# Side-chain recognition between a helical minibinder and ribonuclease VapC

The target, ribonuclease VapC from Streptosporangiaceae (possibly a single domain of the protein): MPCDSGPLIATFDPGDRFHARCTRLLMTWPGRLVIPEPVLGETCNFLRNNVRKGAELEAALLEAVTAHEGDFVVVGPTAEDRQRASQLVRRLVTAPMGYVDATVLAMAERLSITDVATTDAKFVGLAHGVSRITPLAWPFQEYAGWPAQRARIT

The starting 64-residue minibinder: NRRYENLEFIYEIFEKFVEINADDEDRVRKRLSTLADILEDLLERDPDNEFLREMLRRVRRKLR

Co-folded model of the target and the binder:
Amino acid sequence: MPCDSGPLIATFDPGDRFHARCTRLLMTWPGRLVIPEPVLGETCNFLRNNVRKGAELEAALLEAVTAHEGDFVVVGPTAEDRQRASQLVRRLVTAPMGYVDATVLAMAERLSITDVATTDAKFVGLAHGVSRITPLAWPFQEYAGWPAQRARIT
Amino acid sequence: NRRYENLEFIYEIFEKFVEINADDEDRVRKRLSTLADILEDLLERDPDNEFLREMLRRVRRKLR
């Protein structure tokens, strides 16, 4: 499941309104978590600049990600992913979809993955008009049942 | 096994958070309580899971 910065940040901040939902989502997701490398950078910068003890939490996140390589995967975008992200940003210049969001969508398209961990409710709406996939924005669908089993069935 | 590998990652992050924020009891207790609630719910559905029992035992010990 491709993961956006919102869910990662939420698990580090007990005061975040999505803290419990995102913690549960990441703990219980039956597949591998895929962190696009731009998302890791965005998350690290947010922690360092906006969260109490953020620099130490950034170090802790990087240590944990490197220790769990293979099961919790940081993936750089391919040249094809960057080209697709560029097209998405260009089509959506008037919409709130930046490079990091476009990269998440491009990678989800290439990997044929519909389940995306994000706290951005606009992500699904923006993807619908421009993408061959319709991503399911988790955790917003948490109370609709467990999404991974539905996605694997389809 | 693979469906619990994300639990090991989250648990490692949790332990590091507790160490880093040891001076902020309220933040630590809130994160511990969130983990305990999730682990209790998972154990209702998988009561014989020794990994979940061990994690919950460790979380509860820190909540004392």

Nothing here has been measured: all structures and all effects on binding are a model's predictions.

## The site

The binder lays two helices against the target. Helix 1 runs from the target's Gly31 and Leu33, past Leu26, Phe12 and Ala64, toward Leu57 and Lys53. Helix 2 returns across the target's Pro14, His19, Thr23 and Met27. Around this largely nonpolar surface, the target's Asp13, Arg24, Arg52 and Glu63 form salt bridges with the binder.

Each design makes paired substitutions in the binder and is compared with the parent sequence, the best one found up to that point.

## R2I and E12R

In silico, R2I and E12R should raise affinity for the target. Binder position 2, in the N-terminal loop, has no steady contact as either residue. In helix 1, Glu12 packs on the target's Ala64 and hydrogen-bonds to His68, whereas Arg12 forms a salt bridge with the target's Glu69. That charge pairing is the likelier source of the gain, though it is not tested alone. Both substitutions enter the parent sequence.

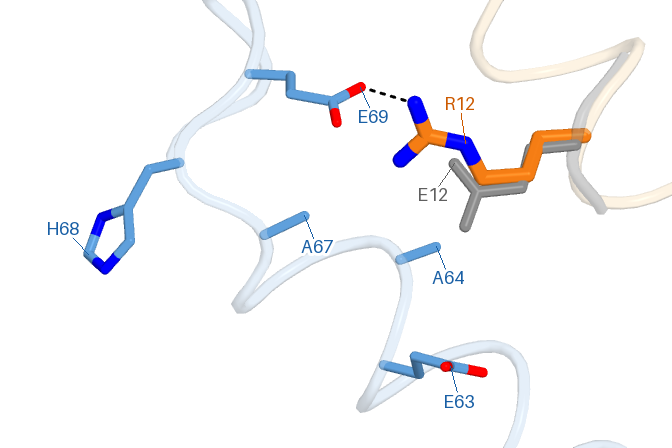
E12R beside target Glu63, Ala64, Ala67, His68 and Glu69, with the old side chain gray, the new one orange and target residues blue. Throughout, dashed lines are the polar contacts of just the one model drawn; some don't hold up in repeat predictions, and the text doesn't count them.

## K16E and L42F

Should K16E and L42F be adopted, the target is predicted to be held far more weakly. In the parent sequence, Lys16 of helix 1 pairs with the target's Glu63, and Leu42 of helix 2 rests on the target's Thr28. The new design cannot be placed reliably, so its contacts are unknown. Glutamate facing glutamate would be repulsive, and a rigid ring at 42 may also fit poorly. Neither is kept.

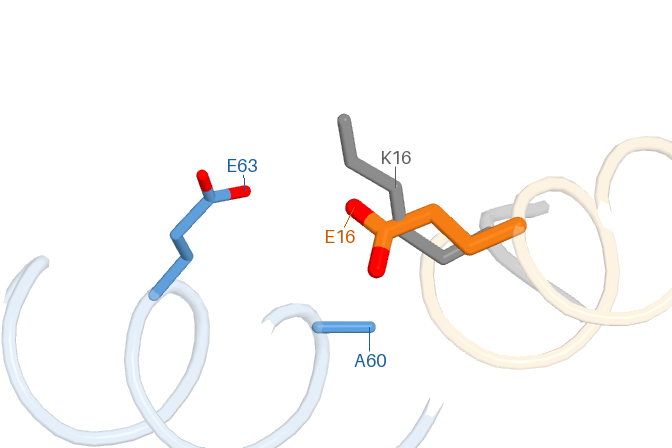
K16E with target Ala60 and Glu63.

## K16R and L42M

With K16R and L42M in place, predicted binding rises. Arg16 preserves the positive charge, the salt bridge to target Glu63 and the packing on Ala60. Met42 keeps leucine's contact with target Thr28 and also reaches Met27, as a flexible, unbranched chain plausibly can. Elsewhere, binder Glu5 gains a salt bridge to target Arg32. The credit cannot be divided, and both substitutions carry forward.

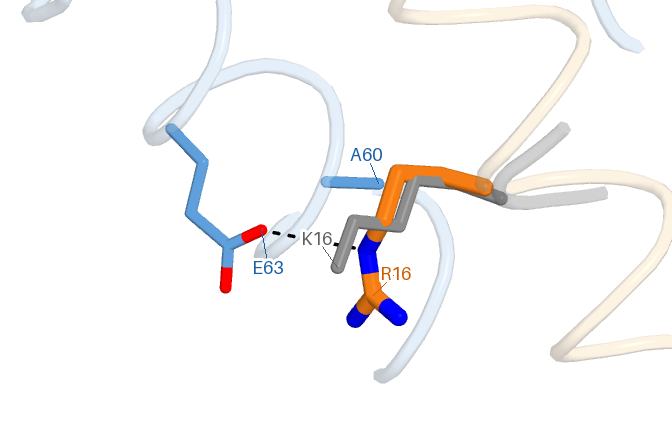
K16R with target Ala60 and Glu63.

## R12I and I38F

R12I with I38F should sharply lower computed affinity. Ile12 still touches the target's Ala64 but cannot pair with Glu69. In helix 2, Phe38 covers target Thr23, Arg24 and Met27, as isoleucine does, and adds Ala20. A broader contact need not be a better one: the ring may crowd the helices, although the lost charge pair could also be responsible. The parent sequence stands.

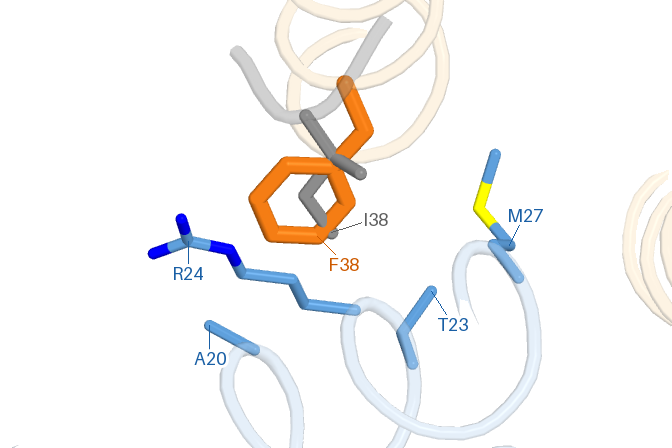
I38F against target Ala20, Thr23, Arg24 and Met27.

## L7A and I38Y

Should L7A and I38Y be adopted, the modelled hold on the target becomes much weaker. The binder's Leu7 and Ile38 both pack on target Met27, from different helices, and once they are replaced no dependable binding geometry emerges. Alanine removes nonpolar surface, while tyrosine again puts a ring at 38. Either could spoil the fit, and both are discarded.

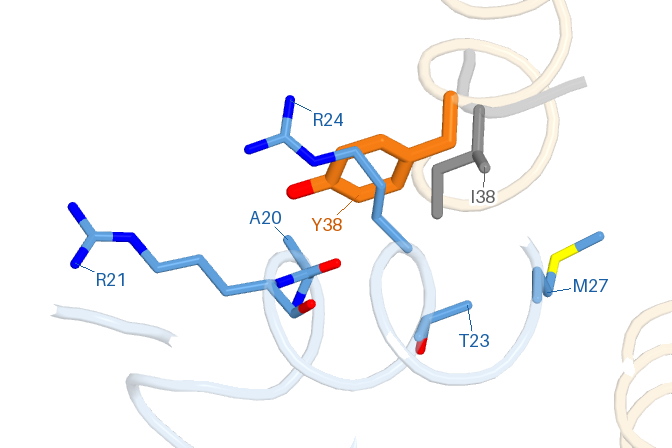
I38Y with target Ala20, Arg21, Thr23, Arg24 and Met27.

## N6L and R31K

With N6L and R31K in place, predicted binding stays about level. Asn6, early in helix 1, hydrogen-bonds to the backbone of target Gly31 and Leu33. Leu6 gives up those bonds and packs on target Leu33 and Phe72, which may compensate. In helix 2, Lys31 retains arginine's contact with target Pro14, loses His19 and hydrogen-bonds to the backbone of Thr11. The parent sequence is retained.

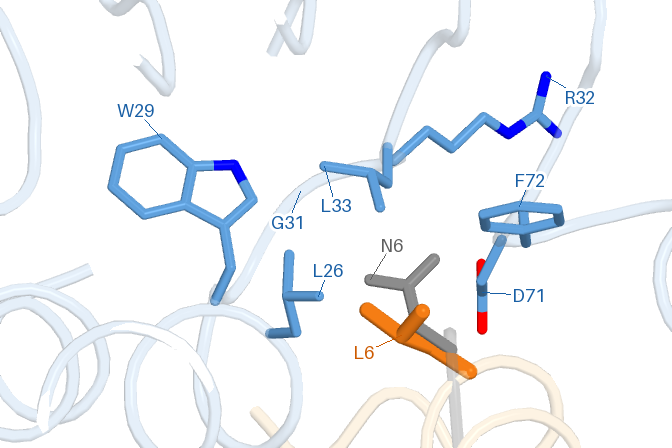
N6L among target Leu26, Trp29, Gly31, Arg32, Leu33, Asp71 and Phe72.

## I13V and T34S

In silico, I13V and T34S should lower affinity considerably. Each shortens a side chain by one carbon. Val13, in helix 1, still meets the target's Phe12, but Ser34, in helix 2, only grazes target His19 and Ala20, where threonine packs. Binder Glu5 also loses its salt bridge. The result suggests that at least one of these sites needs its full volume, and neither substitution is kept.

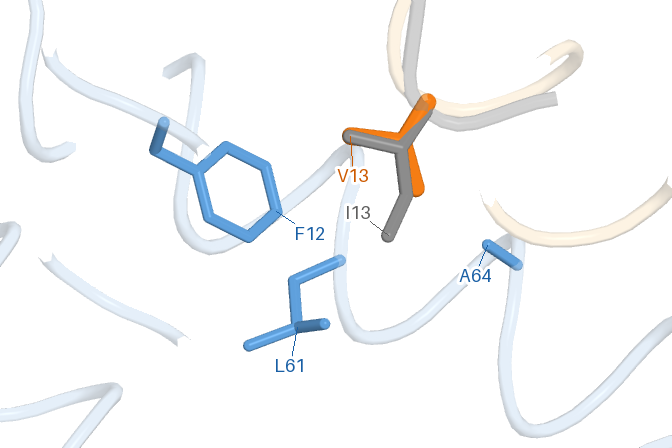
I13V near target Phe12, Leu61 and Ala64.

## R16H and F17Q

Should R16H and F17Q be adopted, the target is expected to be held far less tightly. The complex is too uncertain for new contacts to be read. Histidine, shorter and mostly neutral, is probably a poor replacement for arginine opposite target Glu63. Glutamine brings a polar amide where Phe17 packs on target Pro14. The parent sequence keeps Arg16 and Phe17.

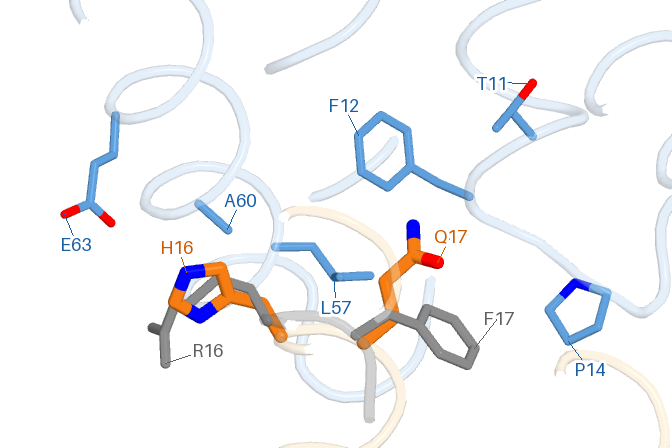
R16H and F17Q with target Thr11, Phe12, Pro14, Leu57, Ala60 and Glu63.

## N6E and R64Q

With N6E and R64Q in place, computed binding falls steeply. Binder position 64, at the C-terminus, makes no lasting contact before or after, which points toward position 6. Glutamate's carboxylate cannot donate hydrogen bonds as asparagine's amide does, and it lacks leucine's nonpolar tip. The bonds to target Gly31 and Leu33 disappear, leaving a backbone hydrogen bond with target Asp71. The pair is set aside.

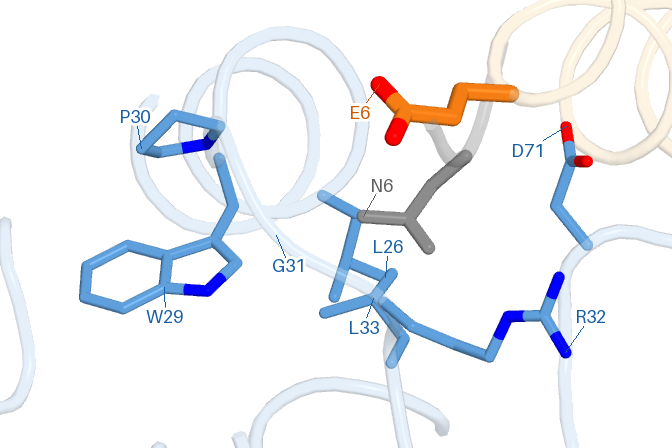
N6E among target Leu26, Trp29, Pro30, Gly31, Arg32, Leu33 and Asp71.

## R3H and D23G

R3H and D23G should raise modelled affinity. In the N-terminal loop, Arg3 only brushes the target's Trp29 and Pro30, while His3 settles against Pro30, Gly31 and Arg32. Between the helices, Gly23 gives up aspartate's salt bridge to target Lys53. Closer packing by histidine, or an easier turn at glycine, may outweigh that loss. Both join the parent sequence.

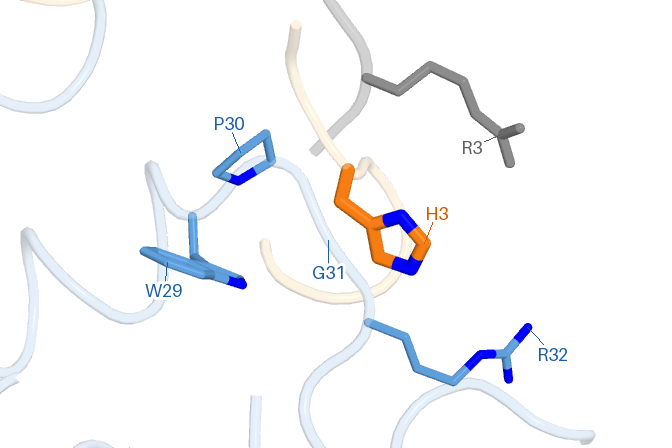
R3H beside target Trp29, Pro30, Gly31 and Arg32.

## N6V and D41Q

Should N6V and D41Q be adopted, the predicted grip on the target loosens greatly. Val6 trades asparagine's hydrogen bonds to the target backbone for packing on target Leu33 and Phe72. In helix 2, Gln41 reduces a salt bridge with target Arg24 to a neutral hydrogen bond. Since leucine makes similar contacts at 6 without a net penalty, the cause may be the lost charge or valine's shorter, β-branched shape. Neither is retained.

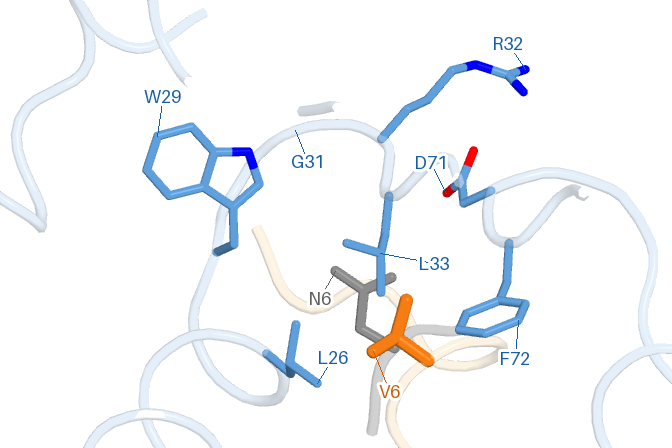
N6V among target Leu26, Trp29, Gly31, Arg32, Leu33, Asp71 and Phe72.

## I10L and F17M

With I10L and F17M in place, expected binding barely changes, although the binder shifts on the target. Leu10 keeps isoleucine's contacts with target Leu26 and Met27 and adds Phe72. Met17 holds on to target Leu57 and exchanges Pro14 for Phe12. These helix 1 positions appear to tolerate other sizeable nonpolar side chains. The parent sequence is unchanged.

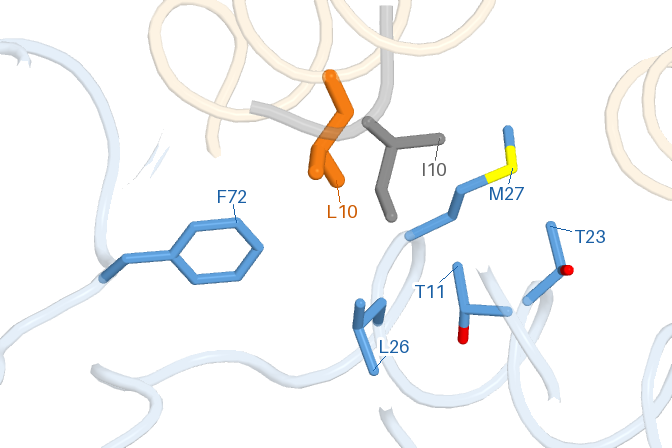
I10L with target Thr11, Thr23, Leu26, Met27 and Phe72.

## N6G and R45I

In silico, N6G and R45I should lower affinity markedly. Binder position 45, in helix 2, has no stable contact in either form. Gly6 has no side chain to hydrogen-bond or pack with, and only skims target Leu26, Met27 and Leu33. Glycine also tends to destabilize helices, so position 6 is the likelier cause. The design is dropped.

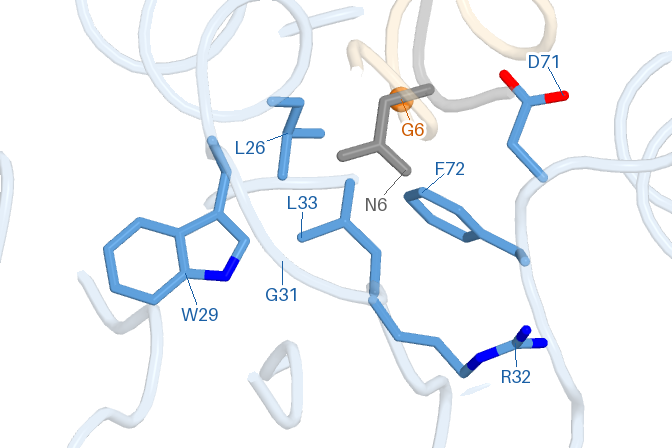
N6G among target Leu26, Trp29, Gly31, Arg32, Leu33, Asp71 and Phe72.

## L7F and D41P

Should L7F and D41P be adopted, the target is predicted to be bound much more weakly. Phe7 packs on target Met27 just as leucine does, with no new partner. Pro41 abolishes the salt bridge to target Arg24 and, lacking a backbone NH, may distort helix 2. Proline is the more obvious liability, but phenylalanine is not cleared by this comparison. Both are left behind.

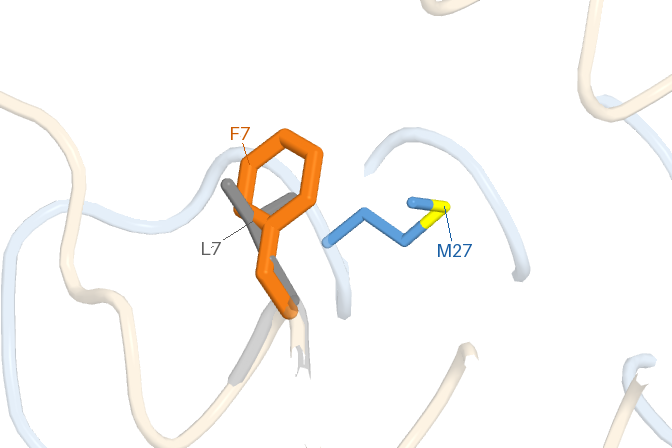
L7F against target Met27.

## E5P and R31F

With E5P and R31F in place, computed binding rises. In the N-terminal loop, Glu5 lies near the like-charged target Asp71. Pro5 removes that apparent repulsion and packs on target Pro30, Gly31 and Arg32, as binder His3 loses contact there. Phe31 gives up arginine's hydrogen bond to the backbone of target Thr11 and packs on both Pro14 and His19, ring-shaped partners that suit an aromatic side chain. Either change may contribute, and both pass into the parent sequence.

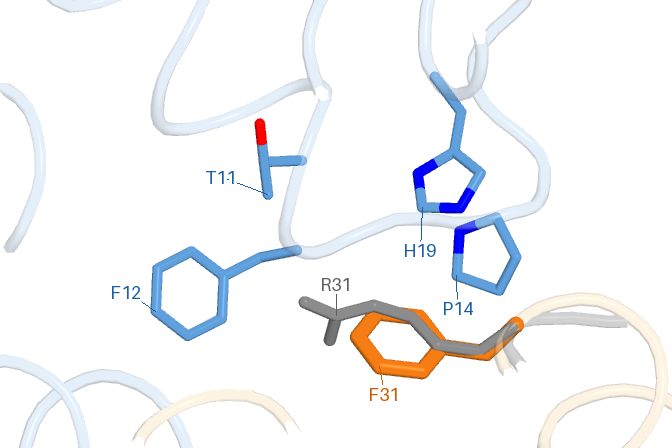
R31F with target Thr11, Phe12, Pro14 and His19.

## R27A and R45L

R27A and R45L should not appreciably alter modelled affinity. In helix 2, binder Arg27 forms a salt bridge with target Asp13 and packs on Pro14, but also sits against the positive Arg52. Ala27 makes only a glancing contact with Pro14, so losing attraction and repulsion together may roughly cancel. Leu45, like the arginine it replaces, stays clear of the target. The parent sequence is kept.

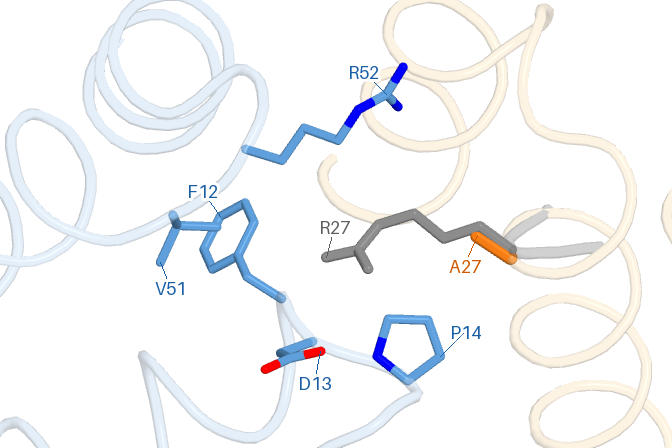
R27A near target Phe12, Asp13, Pro14, Val51 and Arg52.

## I10M and I38V

Should I10M and I38V be adopted, the target is expected to be held about as tightly as before. Met10 keeps target Leu26 and Met27 and extends to Thr11. Val38 stays on target Arg24 and Met27 but releases Thr23, which binder Thr34 now touches. Position 38 seems to accept a smaller aliphatic group more readily than a ring, though Met10 could mask a cost. Neither is adopted.

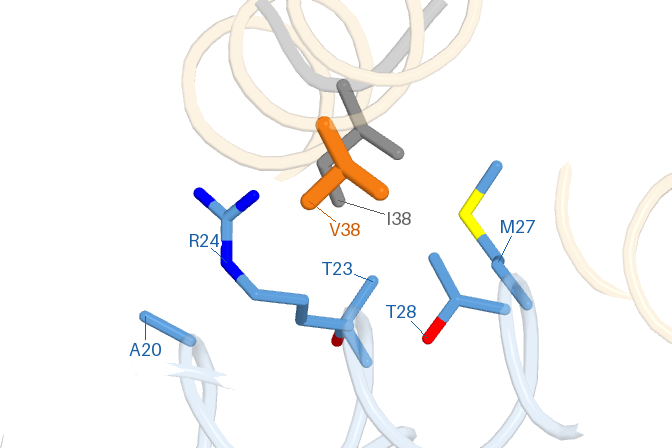
I38V against target Ala20, Thr23, Arg24, Met27 and Thr28.

## The resulting binder

The best design overall: NIHYPNLEFIYRIFERFVEINAGDEDRVRKFLSTLADILEDMLERDPDNEFLREMLRRVRRKLR

It carries R2I, R3H, E5P, E12R, K16R, D23G, R31F and L42M. It is predicted to bind far better than the starting sequence, with a confidently modelled interface. Not every earlier contact persists: binder His3 and Arg12 have no steady target partners in this complex.

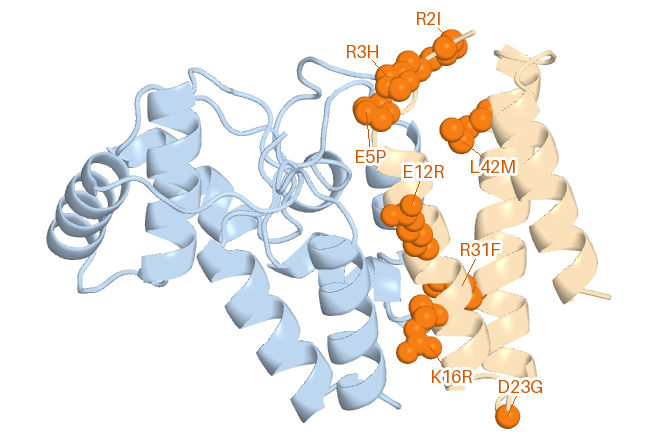
The final complex, with the target pale blue, the binder pale orange and side chains that differ from the start as orange spheres.

## What this target asks of a binder

The predictions favor a nonpolar face centered on target Met27, which binder Leu7, Ile10, Leu35, Ile38, Leu39 and Met42 surround. Medium-sized, nonaromatic side chains suit this cluster, with some latitude at 10 and 38. The face continues with binder Phe9 on target Leu61, Ala64 and Val65, Ile13 on Phe12, Ile20 on Leu57 and Thr34 on His19 and Ala20. Near target Pro14, the favored residues are phenylalanine at binder position 31 and a large nonpolar one at 17.

At the rim, the models favor a long cation at binder position 16 for target Glu63 and aspartate at 41 for Arg24, while binder Asp24 pairs with Arg52. Beside the target's Pro30–Leu33 loop, they favor proline at 5 and asparagine at 6 for backbone hydrogen bonds, with leucine a possible alternative at 6.

The predictions argue against rings at binder positions 7, 38 and 42, trimming 7, 13 or 34, placing glutamate, valine or glycine at 6, making 17 polar, and removing the charge at 16 or 41. Each of these warnings comes from paired substitutions, so the share owed to any single residue remains an inference.